User: How does a small helical protein grip a surface where greasy side chains, charged groups and exposed loop backbone lie side by side? Burying the greasy parts pays, but any polar group stripped of water needs a new partner. My target is a GreA/GreB transcription elongation factor C-terminal domain-containing protein from Eubacteriales, and I have a 67-residue minibinder.

Target sequence: MSGHVLLQQHLSWLEQDLLEVSEKFFGKNQLEKSAYEEKMRAYSEQVKKHRHQLDDLSNLPVVLIQSTVTVESIEDGERMDFKIVSPSDDVALGDLEAASYLSPIGKALLLKAKNEPVEVETPQGIIQYKILKIKYS

Starting binder: SAFEAAFRFVRENRDRFDDEEVVRELFRLVRYLSDPIVIRQARRAGLEGELEEFAEIALEVARERFQ

Folding the sequences together gives this model.
Amino acid sequence: MSGHVLLQQHLSWLEQDLLEVSEKFFGKNQLEKSAYEEKMRAYSEQVKKHRHQLDDLSNLPVVLIQSTVTVESIEDGERMDFKIVSPSDDVALGDLEAASYLSPIGKALLLKAKNEPVEVETPQGIIQYKILKIKYS
Amino acid sequence: SAFEAAFRFVRENRDRFDDEEVVRELFRLVRYLSDPIVIRQARRAGLEGELEEFAEIALEVARERFQ
């Protein structure tokens, strides 16, 4: 799949996902809904800037929604492997192999490059990760 | 702990998910629990049963809002 085809399919998927998530998760809360929509449109514009760098699906330049990411904790070297998914995907709830793009790690990882340090606030404190691999499956 | 507060909130408000403020807080907690790091922390703390109960309630509330 060429990078231009991936970009077109991804942006089309994002428009449908934005409508579903906006309705499911923000509904009547117009302030949070508008903030979410603005953030997602900004994400889309940043993805377009990478359009010439999306030809190698096994080695993406930055983390995209629906990509699979391998991260390593800087403190203890522990690794995790998970897919960045829509919060509208029921799989994300309670699944160690998926992270919603609205979750702490999902938000922190979007558009980050390999080896870029990423700080994630969790209930047990701030954890620092680095990205080892980004692929689109 | 933050986990205990989240799980207590859901149990104490089980019959109040017609209240928009309660639902808004539930959605905030769902964002946390859609995170494999947070899930792993909960399981290592012995809270897997509570996590499963939370997930069931959150999915039920989400399904009702999309009818």

Expert: The structures and outcomes here are computed, not measured, so real binding may differ. At the start, the binder's second and third helices and the loop between them meet the target's strands and loops, with further contacts from both ends of the binder. Each round alters the binder and is compared with the parent, the best design so far.

User: Are Arg31Gly and Leu33Ile together expected to increase affinity?

Expert: No, a decrease is expected. In the binder's second helix, Arg31 lies against target Leu102, whereas glycine only grazes target Ser103 and Pro104. Ile33 meets target Leu93 more fully than leucine does, but binder Pro36 loses target Ile105, and binder Arg43 loses its hydrogen bond to the target's Gly94 backbone. Both new residues are poorer helix formers, which may unsettle the region.

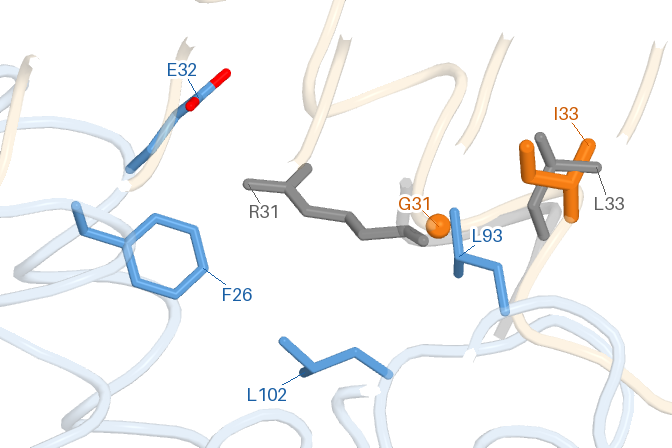
Arg31Gly and Leu33Ile near target Leu93 and Leu102, with old side chains gray, new ones orange and target residues blue. Dashes in these pictures mark polar contacts in a single prediction; only those that persist from model to model count as bonds in the text.

User: Do Asp35Ser and Leu59Lys improve binding?

Expert: No, they are predicted to make it worse. Asp35, in the binder's central loop, nestles against target Ser103, Pro104 and Ile105 and hydrogen-bonds to the Ile105 backbone. Serine loses that bond, and the backbone pairing of binder Ser34 with target Ser100 also goes. In the fourth helix, Lys59 gives up leucine's contact with target Leu93 and only brushes target Asp90. Either loss could matter.

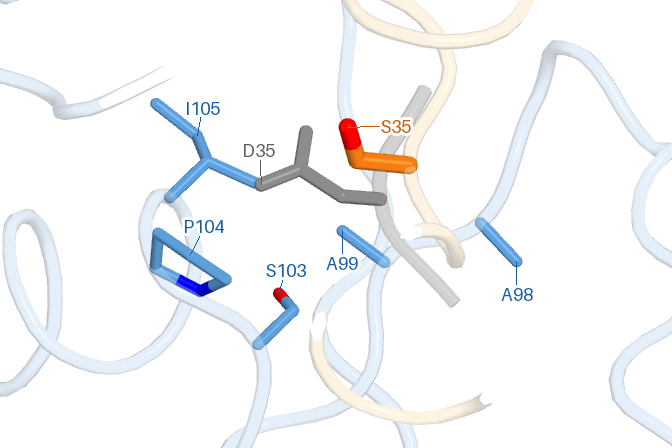
Asp35Ser beside target Ser103, Pro104 and Ile105.

User: After Asp35His and Ala55Leu, does the binder bind more or less avidly?

Expert: Far less avidly, the prediction suggests. The variant has no reliable placement, so its contacts are unknown. Histidine may be a poor substitute for a compact carboxylate accepting a backbone hydrogen bond. Leucine also adds bulk in the fourth helix, where Ala55 just reaches target Leu93.

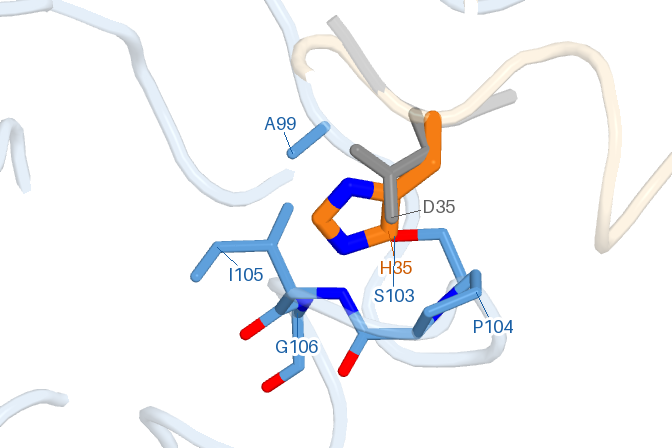
Asp35His laid onto the parent's pose, near target Ser103, Pro104 and Ile105.

User: I'm worried Arg24Lys and Ile39His might wreck binding. Should I be?

Expert: Yes, binding is predicted to worsen. Binder Arg24 only skims target Asn29 and Glu32, and lysine keeps its charge. Ile39, in the third helix, rests on target Gly94 and Leu96, where a rigid ring might fit poorly. That is only an inference, since the variant's position is uncertain.

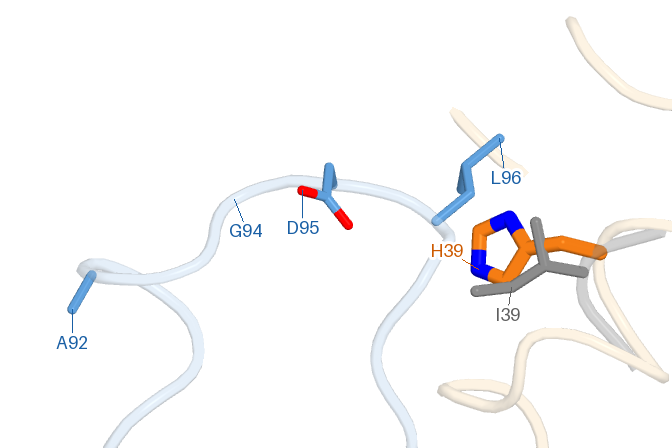
Ile39His beside target Ala92, Gly94, Asp95 and Leu96.

User: True or false: Ile39Leu with Arg40Ser strengthens binding.

Expert: False; predicted binding gets much weaker, with no dependable binding geometry. Binder Arg40 forms a salt bridge with target Glu78 and lies along target Met80, and serine has neither the charge nor the reach for that. Leucine looks the milder change, though its different branching could disturb the fit against target Leu96.

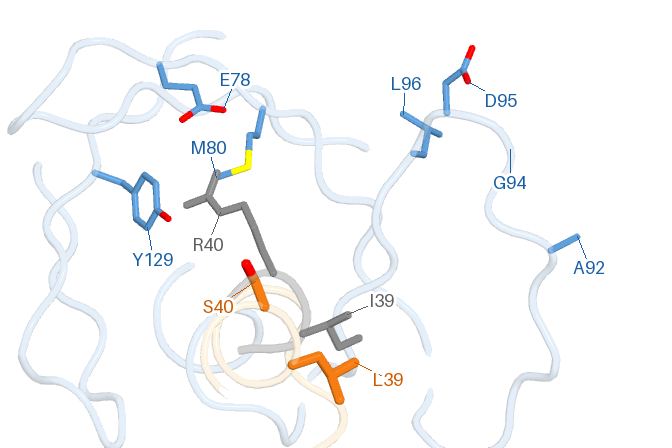
Ile39Leu and Arg40Ser near target Glu78, Met80 and Leu96.

User: Claim: the variant with Phe3Leu and Phe66Met binds about as well as the parent. True or false?

Expert: True, about equally in the prediction. In the first helix, Leu3 keeps target Pro123 but loses Gln124. At the binder's tail, Met66 keeps target Lys24 but loses Glu23. Contact with target Leu93 meanwhile passes from binder Leu59 to Phe54. Neither aromatic ring seems essential, and the starting design remains the parent.

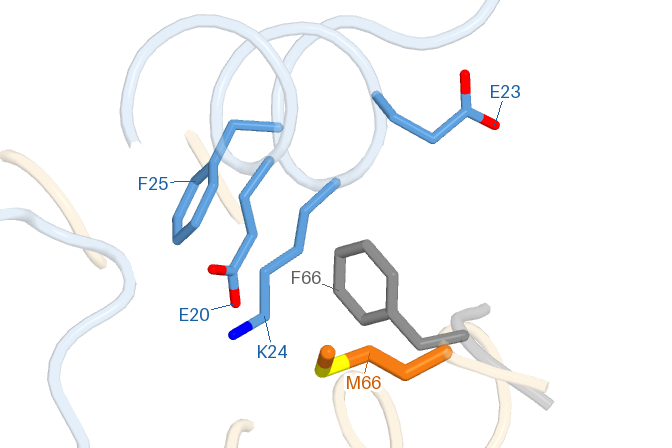
Phe66Met beside target Glu23, Lys24 and Phe25.

User: Should we expect higher affinity from Leu33Ala and Arg43Leu?

Expert: No, a large decrease is expected, and the binder has no clear placement. Arg43, in the third helix, touches target Leu96 and donates a hydrogen bond to the target's Gly94 backbone, which a leucine side chain cannot do. Binder Leu33 has little target contact, so shrinking it might instead weaken the binder's own fold.

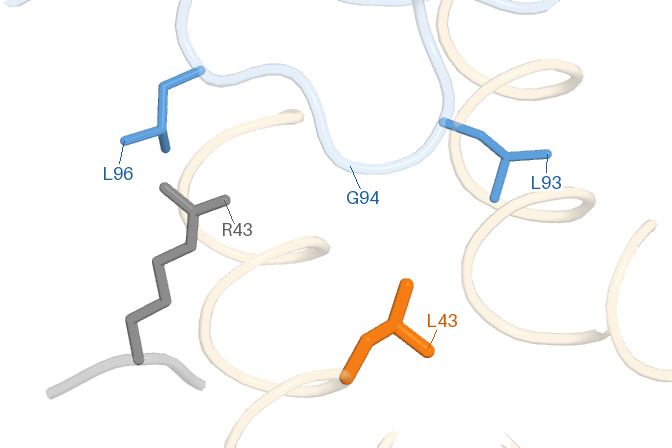
Arg43Leu laid onto the parent's pose, near target Leu93, Gly94 and Leu96.

User: Does Ala2Gly with Phe3Lys improve binding?

Expert: No, modelled binding is far worse, with no trustworthy arrangement of the complex. Binder Ala2 and Phe3 both cover target Pro123. Since leucine appears acceptable at position 3, the trouble may be a charge on that nonpolar patch, or glycine fraying the first helix.

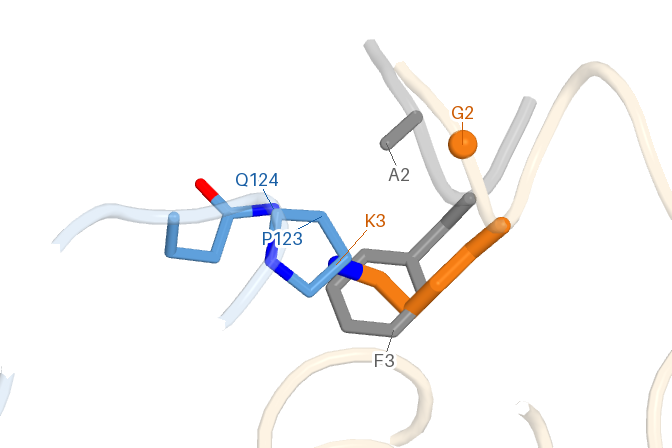
Ala2Gly and Phe3Lys beside target Pro123 and Gln124.

User: With Phe3Leu and Ala62Leu, is binding more or less avid?

Expert: More avid, according to the prediction. Ala62, in the fourth helix, has no consistent target contact, while leucine reaches the ring of target Phe25. Leu3 again holds target Pro123 and lets go of Gln124. Because Phe3Leu also appears in a neutral pair, the new hydrophobic contact is the likelier cause, though it is not tested alone. Both changes enter the parent.

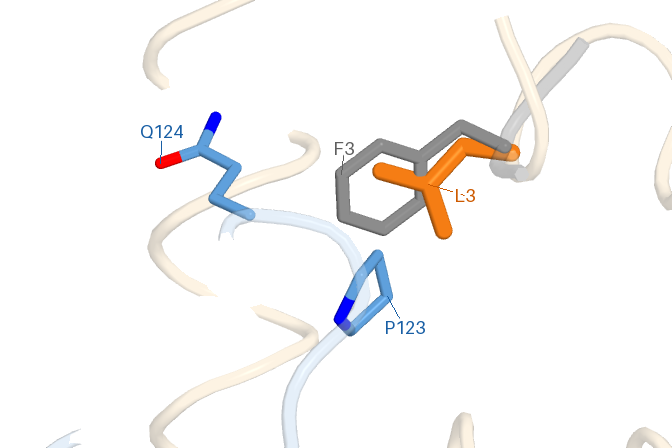
Phe3Leu beside target Pro123 and Gln124.

User: Should I worry about Phe27Leu and Gln41Glu?

Expert: No, they seem to leave predicted binding alone. In the second helix, Leu27 meets target Phe25 as phenylalanine does. In the third, Glu41 stays against target Gln124 but loses glutamine's hydrogen bond to target Thr122. That bond may be dispensable, or the two changes may offset each other. Neither is kept.

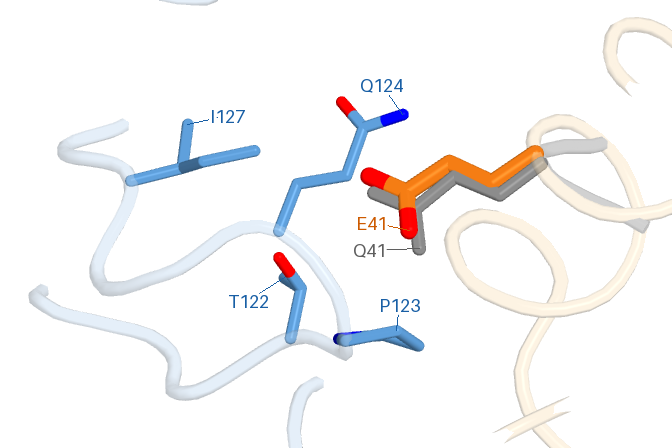
Gln41Glu near target Thr122, Pro123 and Gln124.

User: True or false: Tyr32Lys with Phe66Trp strengthens binding.

Expert: False; it is predicted to be much weaker, and no convincing complex emerges. Tyr32, in the second helix, sets its ring against target Pro104, a favorable pairing of flat surfaces that lysine would struggle to copy. Tryptophan also enlarges the tail residue beside target Glu23 and Lys24, so the blame may be shared.

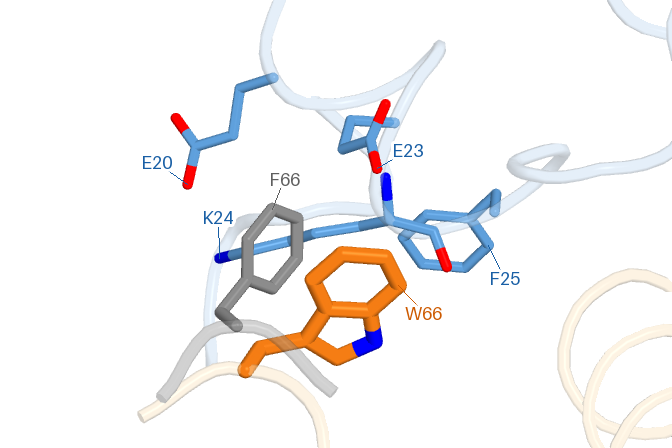
Phe66Trp near target Glu23, Lys24 and Phe25.

User: Claim: Leu33Ser with Phe66Trp binds about as well as the parent. True or false?

Expert: False; the variant is predicted to bind worse. Ser33 gains a backbone-to-backbone hydrogen bond with target Gly94, which leucine only grazes. Trp66 keeps target Lys24 and trades Glu23 for Phe25, and binder Arg24 gains target Asn29. These contacts don't explain the decline. All the replacements of Leu33 fall in losing pairs, which would fit a role in supporting the binder's fold.

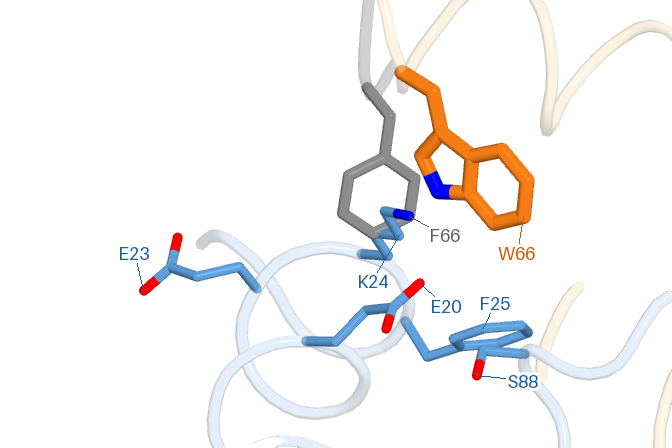
Phe66Trp among target Glu23, Lys24 and Phe25.

User: Is affinity expected to rise with Gln41Glu and Leu62Lys?

Expert: No, a steep fall is expected, with the binder's placement unresolved. Glu41 is tolerated alongside Leu27 despite losing the bond to target Thr122, so suspicion falls on Lys62. It would put a charge where leucine covers target Phe25, which supports the idea that this ring wants a nonpolar partner.

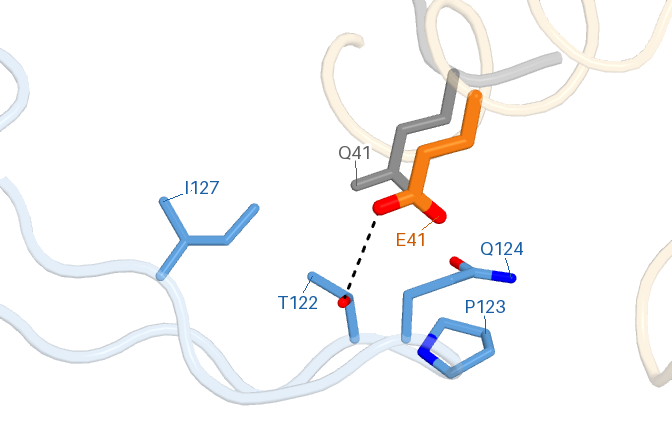
Gln41Glu beside target Thr122, Pro123 and Gln124.

User: Do Pro36Ile and Phe66Trp improve binding?

Expert: No, the prediction is far worse and gives no credible pose. Pro36 begins the third helix and sits in a hydrophobic hollow formed by target Met80, Phe82, Leu96, Ala98, Ala99 and Ile105. Isoleucine is greasy too, but lacks proline's compact ring and fixed backbone. Trp66, beside target Lys24, appears only in losing pairs, so it may contribute as well.

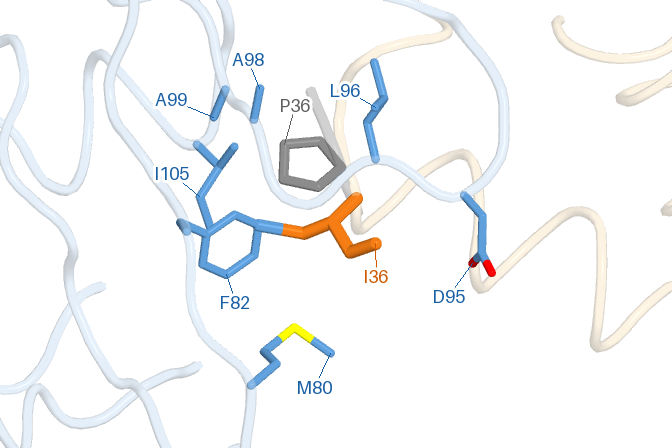
Pro36Ile among target Met80, Phe82, Leu96, Ala98, Ala99 and Ile105.

User: After Val23Met and Ile39Arg, is the binder more or less avid?

Expert: More avid, the model suggests. Ile39 simply leans on the target loop from Gly94 to Leu96, whereas arginine hydrogen-bonds to the backbone of target Ala92, Gly94 and Ala98. Its long, flexible chain ends in donors well suited to exposed carbonyls. Binder Ser34 also gains a hydrogen bond to target Ser100. Position 23 has no lasting target contact either way, though methionine could help the fold. Both changes are carried forward.

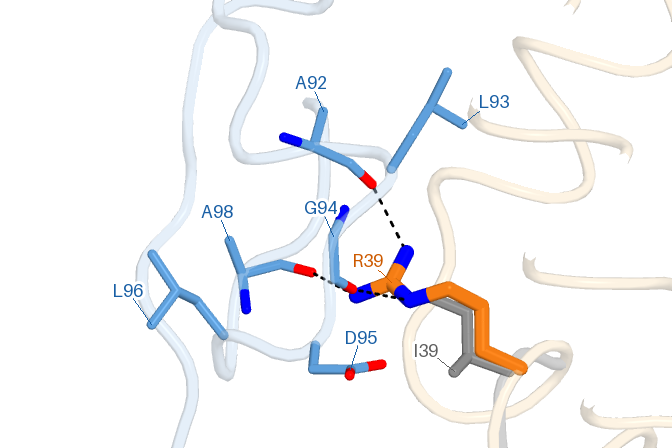
Ile39Arg near target Ala92, Gly94, Leu96 and Ala98.

User: I'm worried about Arg39Val and Leu59Pro. Should I be?

Expert: Yes, binding is predicted to worsen. Valine touches target Leu96 but forfeits arginine's backbone hydrogen bonds. Pro59 loses target Asp90, scarcely reaches Leu93 and may kink the fourth helix. Binder Val30 also loses target Leu93, and binder Ser34 loses target Ala92 and the added bond to Ser100.

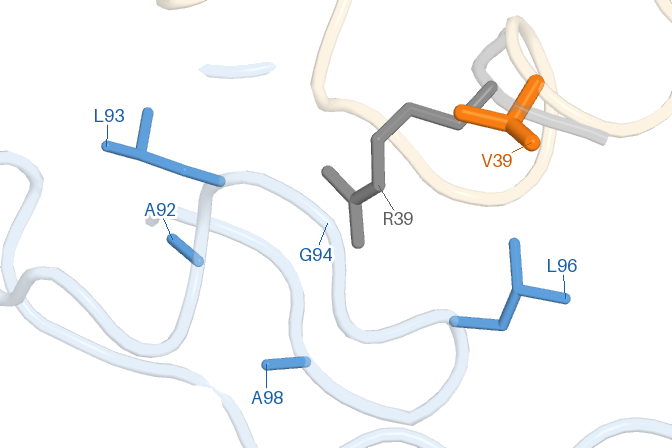
Arg39Val near target Ala92, Gly94, Leu96 and Ala98.

User: True or false: Phe27Leu with Phe66Gln strengthens binding.

Expert: True, predicted binding improves. Leu27 keeps target Phe25, while Gln66 keeps target Lys24 and drops Glu23, and binder Ser34 loses its added bond to target Ser100. The contacts don't account for the gain. A polar tail may suit these charged surroundings, but neither change is isolated. Both join the parent.

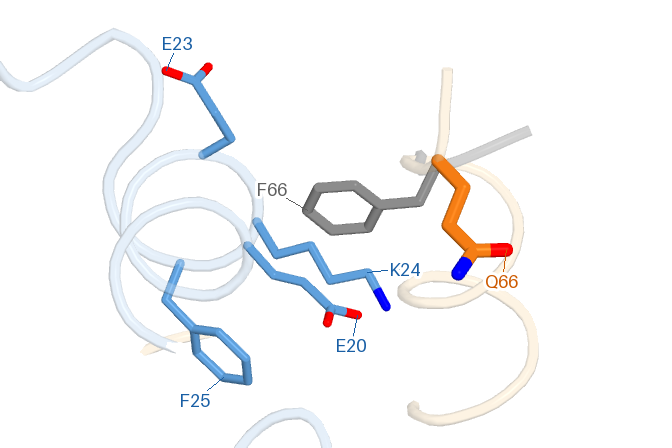
Phe66Gln beside target Glu23, Lys24 and Phe25.

User: Claim: the variant with Glu20Ser and Arg39Tyr binds about as well as the parent. True or false?

Expert: False; its predicted binding is far worse, with no settled position on the target. Binder Glu20 is only marginally in touch with target Lys28. Arg39 in this parent bonds to the backbone of target Ala92, Asp95 and Ala98, and tyrosine's stiff ring and lone hydroxyl probably cannot reproduce that network.

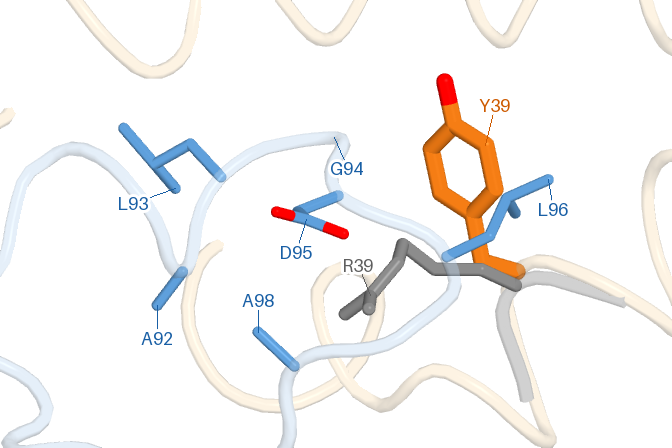
Arg39Tyr near target Ala92, Asp95 and Ala98.

User: Are Leu59Ala and Gln66Phe expected to increase affinity?

Expert: No, a decrease is expected. Alanine withdraws from target Asp90 and Leu93, and binder Arg63 loses its salt bridge to that aspartate. Phe66 touches target Lys24 just as glutamine does. The lost contacts point toward position 59, although restoring phenylalanine may also cost something.

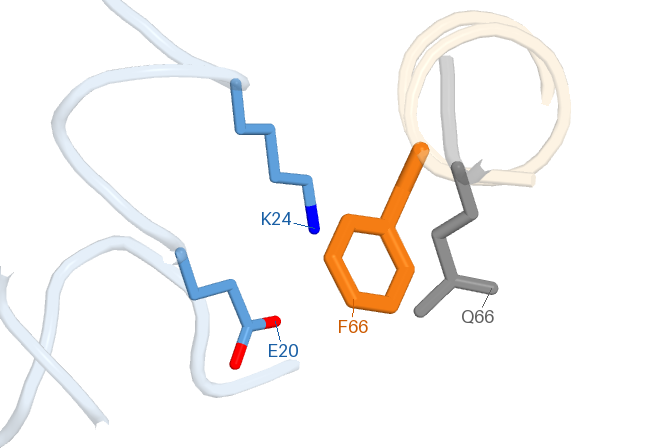
Gln66Phe near target Glu20 and Lys24.

User: Which design comes out best overall?

Expert: The one carrying Phe3Leu, Val23Met, Phe27Leu, Ile39Arg, Ala62Leu and Phe66Gln. It is predicted to bind far better than the start, with a confidently modelled interface.

Final binder: SALEAAFRFVRENRDRFDDEEVMRELLRLVRYLSDPIVRRQARRAGLEGELEEFAEIALEVLRERQQ

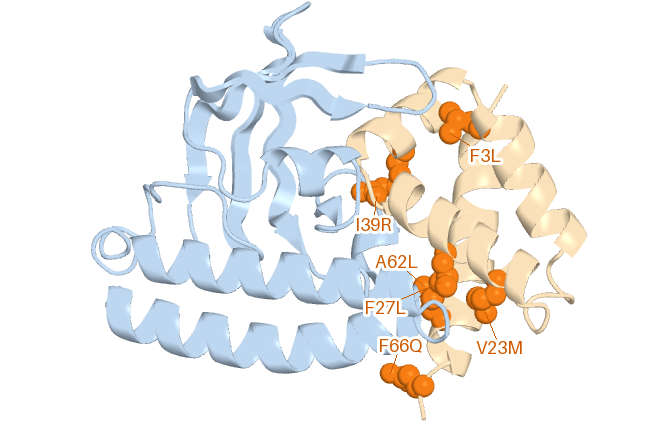
The whole final complex, with the target pale blue, the binder pale orange and side chains that differ from the start as orange spheres.

User: So what does this target want from a binder?

Expert: The predictions favor a central anchor with binder Pro36 in the target's hydrophobic hollow, Asp35 bonded to the target's Ile105 backbone, Ser34 paired with target Ser100, and Tyr32 against target Pro104. Beside it, they favor arginines: at binder position 39 for the backbone of the target loop, and at 40 for target Glu78.

Farther out, they favor leucines at binder positions 27 and 62 against target Phe25, and at 59 against target Leu93. Binder Leu33 and Arg43 also seem worth keeping. Position 3 accepts leucine or phenylalanine, and the best design has glutamine at 66.

They disfavor lysine on the nonpolar contacts at binder positions 3, 32, 59 and 62, glycine or proline newly placed in the helices, rings at 39, tryptophan at 66, and replacing Asp35 or Pro36. Since every change comes in a pair, each of these preferences is an inference.